Building an antibody against a bacterial DUF1579 domain-containing protein

The target is a DUF1579 domain-containing protein from bacteria, and the binder is an antibody Fv made of one heavy and one light variable domain.

Target sequence: MNISSTATTISNSSDFLRLLIISLALVWQPAWASKASFSQFCEALNGHWQGDGAQRGQTPKELSLDAICSKDKRQLLLSVSEGARHPLSETWWFRDQDPSVGLWYFDGVTEERFQSFTLYHQGSGFSLLGEGQSGGRPALIQLLFEADNDGWLWRQNLHYLDEDSDSYQTYRAISLQPR

Starting antibody, heavy then light: VH: DVQLQESGPSLVKPSQTLSLTCSVTGDSKRAGYISWIRKFPGNRLEYMGYVGSRGLTVYNPSLKSRISITRDTSKNQYYLDLNSVTTEDTATYYCANADFDYWGQGTLVTVSA VL: DIVLTQSPATLSVTPGNSVSLSCRASQSVDDFLHWYQQKSHESPRLLIKFASELESGIPSRFSGSGSGTDFTLSINSVETEDFGMYFCQQQGVFRTTFGGGTKLEIK

Predicted complex (target, then binder):
Amino acid sequence: MNISSTATTISNSSDFLRLLIISLALVWQPAWASKASFSQFCEALNGHWQGDGAQRGQTPKELSLDAICSKDKRQLLLSVSEGARHPLSETWWFRDQDPSVGLWYFDGVTEERFQSFTLYHQGSGFSLLGEGQSGGRPALIQLLFEADNDGWLWRQNLHYLDEDSDSYQTYRAISLQPR
Amino acid sequence: DVQLQESGPSLVKPSQTLSLTCSVTGDSKRAGYISWIRKFPGNRLEYMGYVGSRGLTVYNPSLKSRISITRDTSKNQYYLDLNSVTTEDTATYYCANADFDYWGQGTLVTVSA
Amino acid sequence: DIVLTQSPATLSVTPGNSVSLSCRASQSVDDFLHWYQQKSHESPRLLIKFASELESGIPSRFSGSGSGTDFTLSINSVETEDFGMYFCQQQGVFRTTFGGGTKLEIK
Repeated sequence: MNISSTATTISNSSDFLRLLIISLALVWQPAWASKASFSQFCEALNGHWQGDGAQRGQTPKELSLDAICSKDKRQLLLSVSEGARHPLSETWWFRDQDPSVGLWYFDGVTEERFQSFTLYHQGSGFSLLGEGQSGGRPALIQLLFEADNDGWLWRQNLHYLDEDSDSYQTYRAISLQPR
Repeated sequence: DVQLQESGPSLVKPSQTLSLTCSVTGDSKRAGYISWIRKFPGNRLEYMGYVGSRGLTVYNPSLKSRISITRDTSKNQYYLDLNSVTTEDTATYYCANADFDYWGQGTLVTVSA
Repeated sequence: DIVLTQSPATLSVTPGNSVSLSCRASQSVDDFLHWYQQKSHESPRLLIKFASELESGIPSRFSGSGSGTDFTLSINSVETEDFGMYFCQQQGVFRTTFGGGTKLEIK
């Protein structure tokens, strides 16, 4: 299950602000989390990557990730491709929408989703936090990019708002090294 | 199809390092991702860890300070090292593919003075 | 960590009777829970995947149900070859866990 399988937009600005406040109260926040600029995120991910990916309930697969940061640093396009035979390619299109980051996602087959995020520094990497749904359940969504040697560990995390737990669950991770 | 076979010593002394090899033949795509699992005398299974085709490892947190899983791509072999063993590490050790639909036959390792 | 708790630890049954084995997860695993059988001196064998999907070659007397945190493996009309250990397993991201097991033995 991934972000692309859920209806994810918040339709009402006052509900969005209230949910965002609740989200920050329910989420573990590092003491020094600060907002990051989109251009820093864009430039850091730009490049050609190779690695492994795994989703909950699925076997790990070799994959490649090609990232293009636009020259104006306001768009980051990721193409994620698994294997060479019958590859499934998905598209992650991040756009700077100051003060937020918009994600337009395509799973490579039929599912298209929009998500809105707030972008933060986290350690030497980045965290995108937003609200959406997974399996029809409201959830906090985190895209966490952690530096890992010369590459990245990209974790895609959920925290369901209808549970008593305060912990995020990782539903997908992608380990990347420069190609 | 893929075939997996564990090999290594059947007896290890306390405080030593337990070292096992998983030899894999057959479909190389399925053989590129290997997990180690052990079964204790009380029939409890414990997932120990995983290594992928590019060297990504994930270890059981309870073993993280003592475990190392590695591979030799030229030999299609995968290695388990468990440091500082005690008698509580006595178990049958298995390797398995990522889908857990192919398992080795298992090898019993006894830790005894 | 996700902890899987299986009950009962031991279940005694007369062949021909039906049984149900329980697996409870410490947090939701959706339907990403699998069931294995292990007979004495054998490697584990996959029975049920994704909570309810019967693996090819497994007799139809085996069935699985549940989602989220509570899962059940059912065996209708237990046969003598069914005695042994039964484990549930959840498959997470790059990592998995197993339950403690239920021993099915002849009454």

Structures and outcomes here are all computed: each effect is a structure prediction model's score for the interface, and no experiment has confirmed any of them. Residues are numbered sequentially along each chain.

Trial 1. The edit is heavy Leu56→Phe, in CDR-H2, and the baseline is the starting antibody. The model cannot place that antibody on the target with confidence, so what Leu56 touches is unknown. Given heavy Leu56→Phe, the model would expect binding that is improved, and the edited design becomes the baseline. In the new model, heavy Phe56 rests against target Ser175. A likely reason is that the larger aromatic ring offers more surface to bury than leucine does.

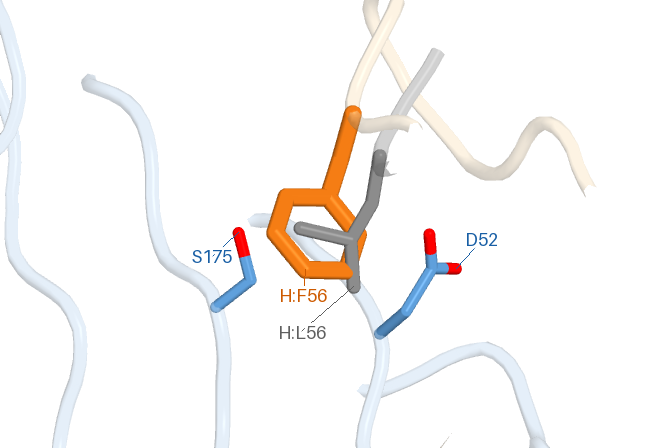
Heavy Leu56→Phe near target Asp52 and Ser175, with the old side chain in gray, the new one in orange and the target's residues in blue. Dashes in these pictures mark polar contacts in a single prediction; the description keeps to bonds found in a majority of the models.

Trial 2. The edit is heavy Phe56→Tyr, at the same CDR-H2 position. In the baseline, Phe56 lies against target Ser175. Applied to the baseline, heavy Phe56→Tyr is predicted to disfavor binding, so Phe56 stays. Tyr56 still meets Ser175, so the contacts don't explain the drop. One possibility is that the added hydroxyl is costly to bury where it finds no clear polar partner.

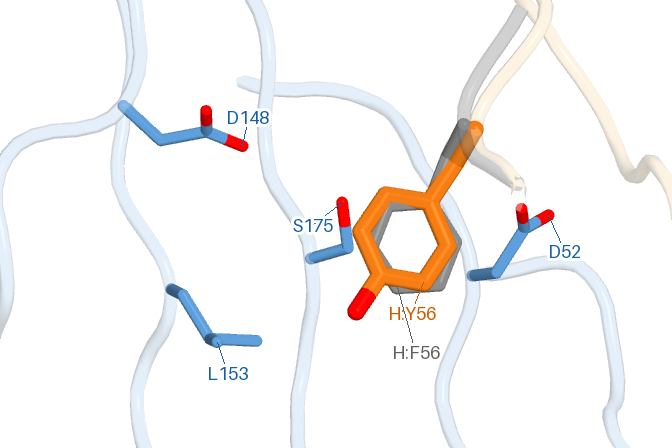
Heavy Phe56→Tyr, with target Asp52, Asp148, Leu153 and Ser175 drawn.

Trial 3. The edit is light Gln91→Leu, in CDR-L3. In the baseline, Gln91 packs against target Gly57 and also forms a hydrogen bond with it, backbone to backbone. The binder with light Gln91→Leu should, by prediction, bind the target far less avidly than the baseline, and it is dropped. The model no longer places Leu91 confidently on the target, so there are no new contacts to read. Leucine has a backbone too, so the loss of that hydrogen bond is not explained by the side chain alone; swapping a polar side chain for a greasy one may suit this spot poorly.

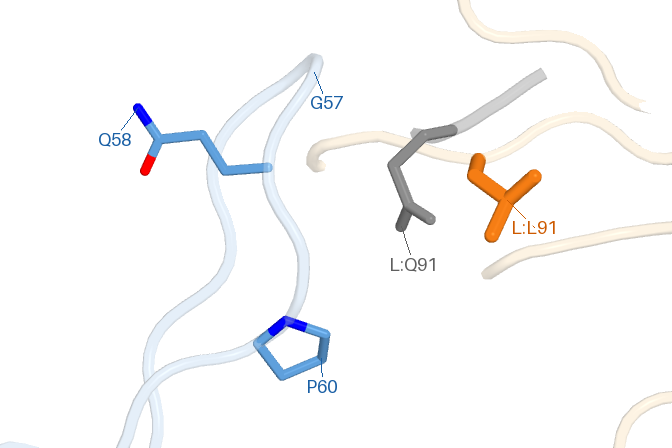
Light Gln91→Leu beside target Gly57, Gln58 and Pro60.

Trial 4. The edit is light Gly92→Asn, the next residue along CDR-L3. Gly92 has no side chain, and in the baseline it only grazes target Gln55, Arg56, Gly57 and Gln58. The short version for light Gly92→Asn: likely much worse binding, so the baseline keeps its glycine. Once again the model finds no reliable placement for the edited residue. Asparagine's extra bulk, in a loop that runs close to the target, is a plausible cause.

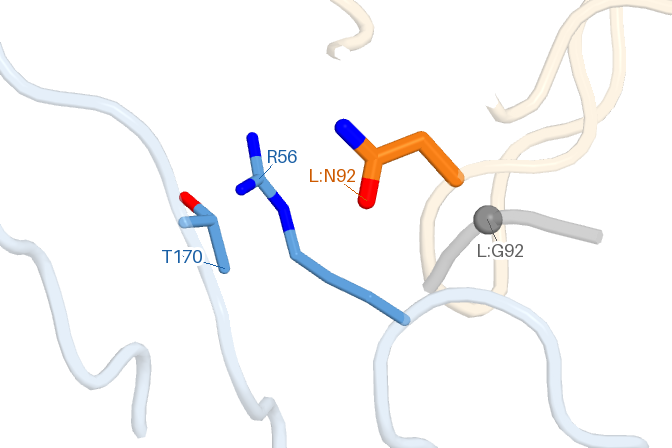
Light Gly92→Asn, with target Arg56 and Thr170 drawn.

Trial 5. Two edits come together: heavy Val58→Gln in CDR-H2 plus heavy Asp99→Glu in CDR-H3. In the baseline, Val58 has no steady contact with the target, while Asp99 packs against target Thr59 and hydrogen-bonds to it. The variant with heavy Val58→Gln + Asp99→Glu looks, in the model, like a far better binder than the baseline, and it becomes the new baseline. Gln58 now hydrogen-bonds to target Ser175; Glu99 still packs on Thr59 but without the hydrogen bond. Nearby, heavy Tyr50 gains a hydrogen bond to target Asp52, and heavy Arg54 gains one to target Gln50 and packs on target Glu62. Heavy Ser53 gives up its hydrogen bonds to Asp52, and heavy Phe56 moves off Ser175. Gln58 brings a polar group that valine lacks, which may help, but the two edits were never tried apart, so neither can claim the gain.

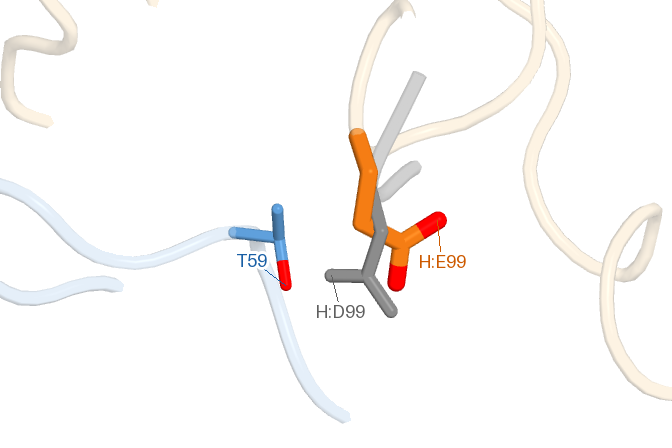
Heavy Asp99→Glu, one of the trial's two edits, beside target Thr59.

Trial 6. The edit is heavy Phe56→Leu. In the current baseline, Phe56 packs against target Gln50, Gly51 and Gln177. Given heavy Phe56→Leu, the model would expect binding that is diminished, and the phenylalanine is kept. Leu56 reaches only Gly51 and Asp52. The smaller side chain, without an aromatic ring, probably covers less of this surface.

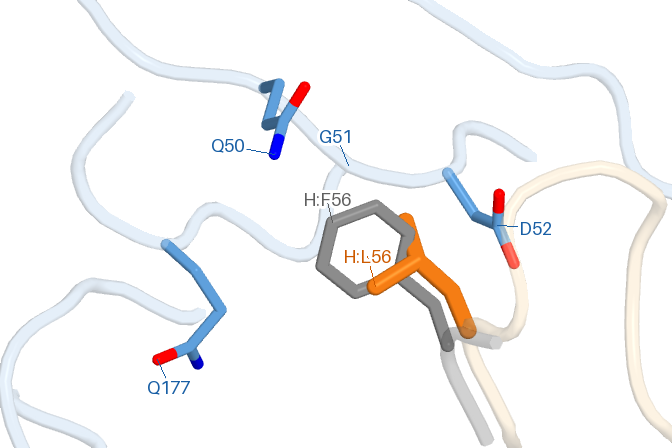
Heavy Phe56→Leu, with target Gln50, Gly51, Asp52 and Gln177 drawn.

Trial 7. The edit is heavy Ser53→Pro, in CDR-H2. In the baseline, Ser53 hydrogen-bonds to target Glu62. Applied to the baseline, heavy Ser53→Pro is predicted to favor binding, and it is carried forward into a new baseline. Pro53 packs against Glu62 in place of the hydrogen bond. Elsewhere, heavy Arg54 loses its hydrogen bond to target Gln50, light Gln91 its packing on target Gln58, and light Val93 its packing on target Tyr171. With more contacts lost than gained, the contacts don't account for the improvement.

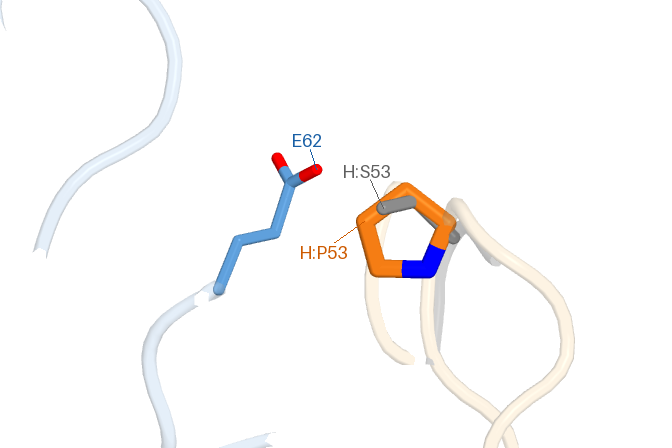
Heavy Ser53→Pro beside target Glu62.

Trial 8. Two edits come together: heavy Phe56→Leu plus light Phe94→Leu, the latter in CDR-L3. In the baseline, heavy Phe56 packs on target Gln50, Gly51 and Gln177, and light Phe94 packs on target Asp52, Gly53, Ala54, Ala173, Ile174 and Ser175. The binder with heavy Phe56→Leu + light Phe94→Leu should, by prediction, bind the target far less avidly than the baseline, and both edits are dropped. Heavy Leu56 keeps all three neighbors; light Leu94 loses Ser175 and picks up Pro60. The backbone hydrogen bond between light Gln91 and target Gly57 also disappears. Two aromatic rings are gone at once, which may matter, but this trial cannot divide the loss between them.

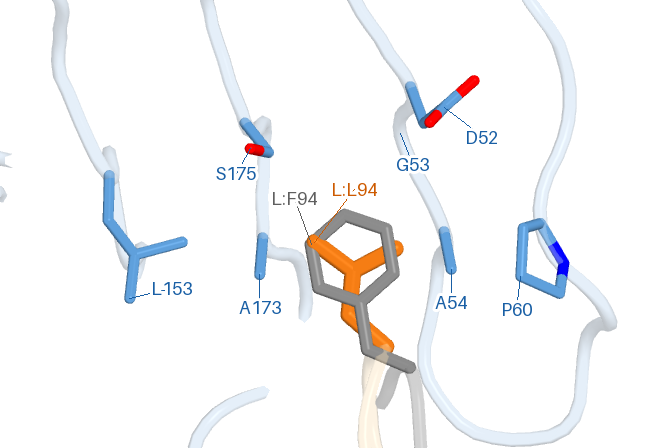
Light Phe94→Leu, one of the trial's two edits, with target Asp52, Gly53, Ala54, Pro60, Leu153, Ala173 and Ser175 drawn.

Trial 9. The edit is light Asp30→Glu, in CDR-L1. In the baseline, Asp30 forms a salt bridge with target Arg56. The short version for light Asp30→Glu: likely no change, and the baseline keeps Asp30. Glu30 holds the salt bridge and also packs on Arg56, while light Gln91 and Val93 regain packing on target Gln58 and Tyr171. Both acids carry the negative charge that Arg56 attracts, which probably explains the tie.

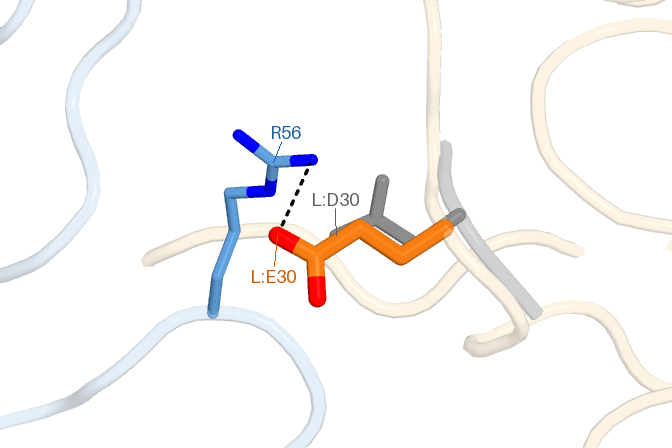
Light Asp30→Glu facing target Arg56.

Trial 10. The edit is light Phe94→Trp. In the baseline, Phe94 packs on target Asp52, Gly53, Ala54, Ala173, Ile174 and Ser175. The light Phe94→Trp variant looks, in the model, like a far worse binder than the baseline, and it is set aside. Trp94 gains Leu153 but loses Asp52 and Gly53. Light Val93 gains packing on Tyr171, while two heavy-chain hydrogen bonds vanish: Arg54 to the backbone of Gly51, and Gln58 to Ser175. Tryptophan is likely too big for the space that phenylalanine fills.

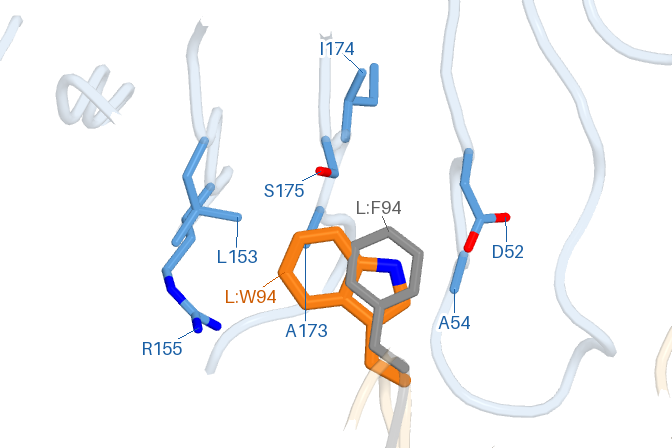
Light Phe94→Trp, with target Asp52, Ala54, Leu153, Arg155, Ala173, Ile174 and Ser175 drawn.

Trial 11. The edit is heavy Tyr33→Val, in CDR-H1. In the baseline, Tyr33 hydrogen-bonds to target Asp52 and to the backbone of Glu62, and packs on Asp52, Pro60 and Lys61. Given heavy Tyr33→Val, the model would expect binding that is diminished, so the tyrosine stays. Val33 makes only slight contact with Pro60. Light Val93 and Phe94 gain packing on Tyr171 and Pro60, but heavy Arg54 loses its hydrogen bond to the backbone of Gly51. Valine has neither the hydroxyl nor the ring, a likely reason for the drop.

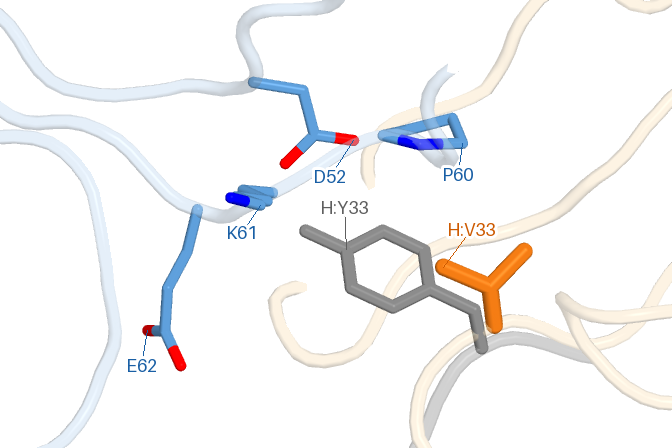
Heavy Tyr33→Val, with target Asp52, Pro60, Lys61 and Glu62 drawn.

Trial 12. The edit is light Phe32→His, in CDR-L1. In the baseline, Phe32 packs on target Arg56 and Gly57. Applied to the baseline, light Phe32→His is predicted to be binding-neutral, and Phe32 is retained. His32 keeps Gly57 but not Arg56, while light Gln91 gains packing on Gln58. Histidine is also a flat aromatic ring, which may be enough here.

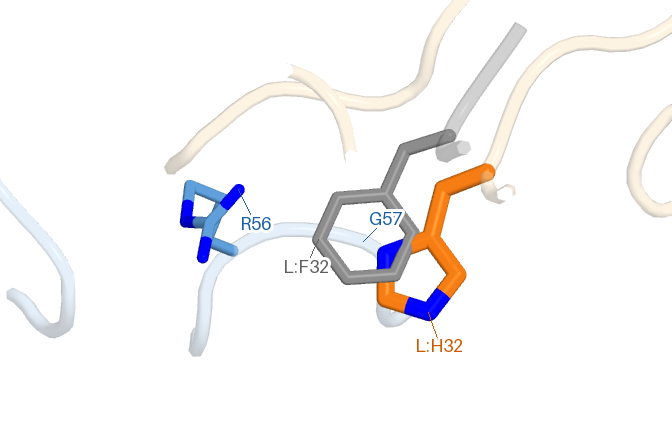
Light Phe32→His beside target Arg56 and Gly57.

Trial 13. The edit is heavy Pro53→Val. In the baseline, Pro53 packs on target Glu62. The binder with heavy Pro53→Val should, by prediction, bind the target less avidly than the baseline, and the proline stays. Val53 hardly meets Glu62, and heavy Arg54 loses its hydrogen bonds to the backbones of Gly51 and Leu63. Valine is nonpolar too, so greasiness alone does not seem to be what this position rewards.

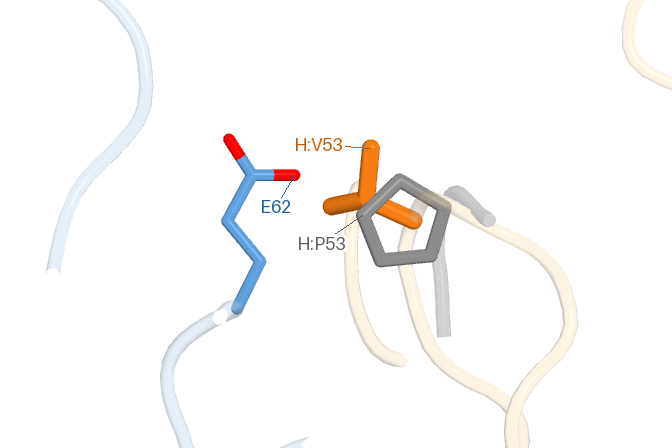
Heavy Pro53→Val beside target Glu62.

Trial 14. The edit is light Phe94→Met. In the baseline, Phe94 packs on target Asp52, Gly53, Ala54, Ala173, Ile174 and Ser175. The short version for light Phe94→Met: likely much worse binding, and the baseline stands. Met94 keeps only Asp52, Gly53 and Ala173, though light Val93 gains packing on Tyr171. Methionine is nonpolar but has no ring, so it probably fills this site less well.

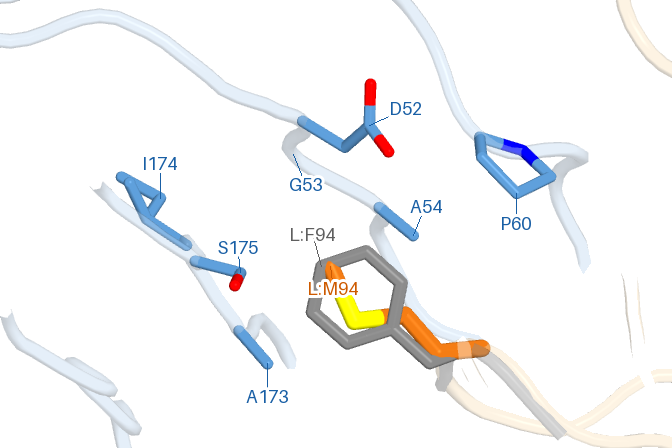
Light Phe94→Met, with target Asp52, Gly53, Ala54, Pro60, Ala173, Ile174 and Ser175 drawn.

The best design overall is the baseline set in trial 7. It carries heavy Leu56→Phe, Val58→Gln, Asp99→Glu and Ser53→Pro, and is predicted to bind far better than the starting antibody.

Final antibody, heavy then light: VH: DVQLQESGPSLVKPSQTLSLTCSVTGDSKRAGYISWIRKFPGNRLEYMGYVGPRGFTQYNPSLKSRISITRDTSKNQYYLDLNSVTTEDTATYYCANAEFDYWGQGTLVTVSA VL: DIVLTQSPATLSVTPGNSVSLSCRASQSVDDFLHWYQQKSHESPRLLIKFASELESGIPSRFSGSGSGTDFTLSINSVETEDFGMYFCQQQGVFRTTFGGGTKLEIK

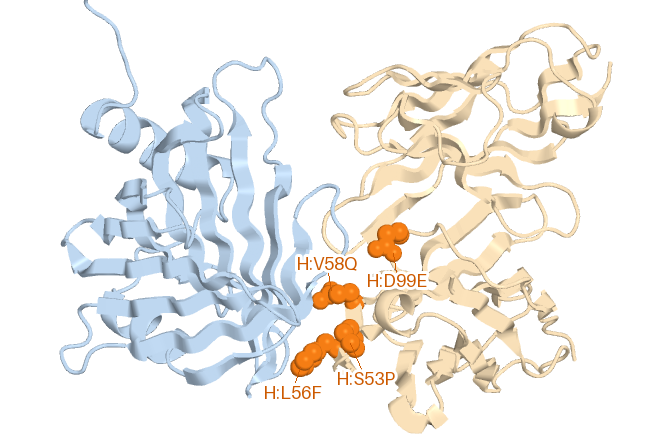
The whole final complex, with the target in pale blue, the binder in pale orange and the side chains that differ from the start as orange spheres.

What does this target want from a binder? The predictions favor phenylalanine at light 94, against target residues 52–54 and 173–175: tryptophan and methionine each look far worse, as does leucine, though that was tried only alongside a second edit. They also favor phenylalanine at heavy 56, over both leucine and tyrosine. Heavy 33 wants its tyrosine, which combines a ring with hydrogen bonding, and heavy 53 does better with proline than with serine or valine. In CDR-L3, the predictions favor leaving Gln91 and Gly92 alone, avoiding a greasy side chain at the first and added bulk at the second. Light 30 wants a negative charge facing target Arg56, and either acid serves; light 32 accepts phenylalanine or histidine. Glutamine at heavy 58 and glutamate at heavy 99 are favored as a pair, with their separate worth unknown. Heavy Arg54, never edited here, forms a salt bridge with target Glu62 in the final model and looks worth keeping. Heavy Lys29 sits near target Arg85, a like charge that may be worth avoiding, though no trial tests it.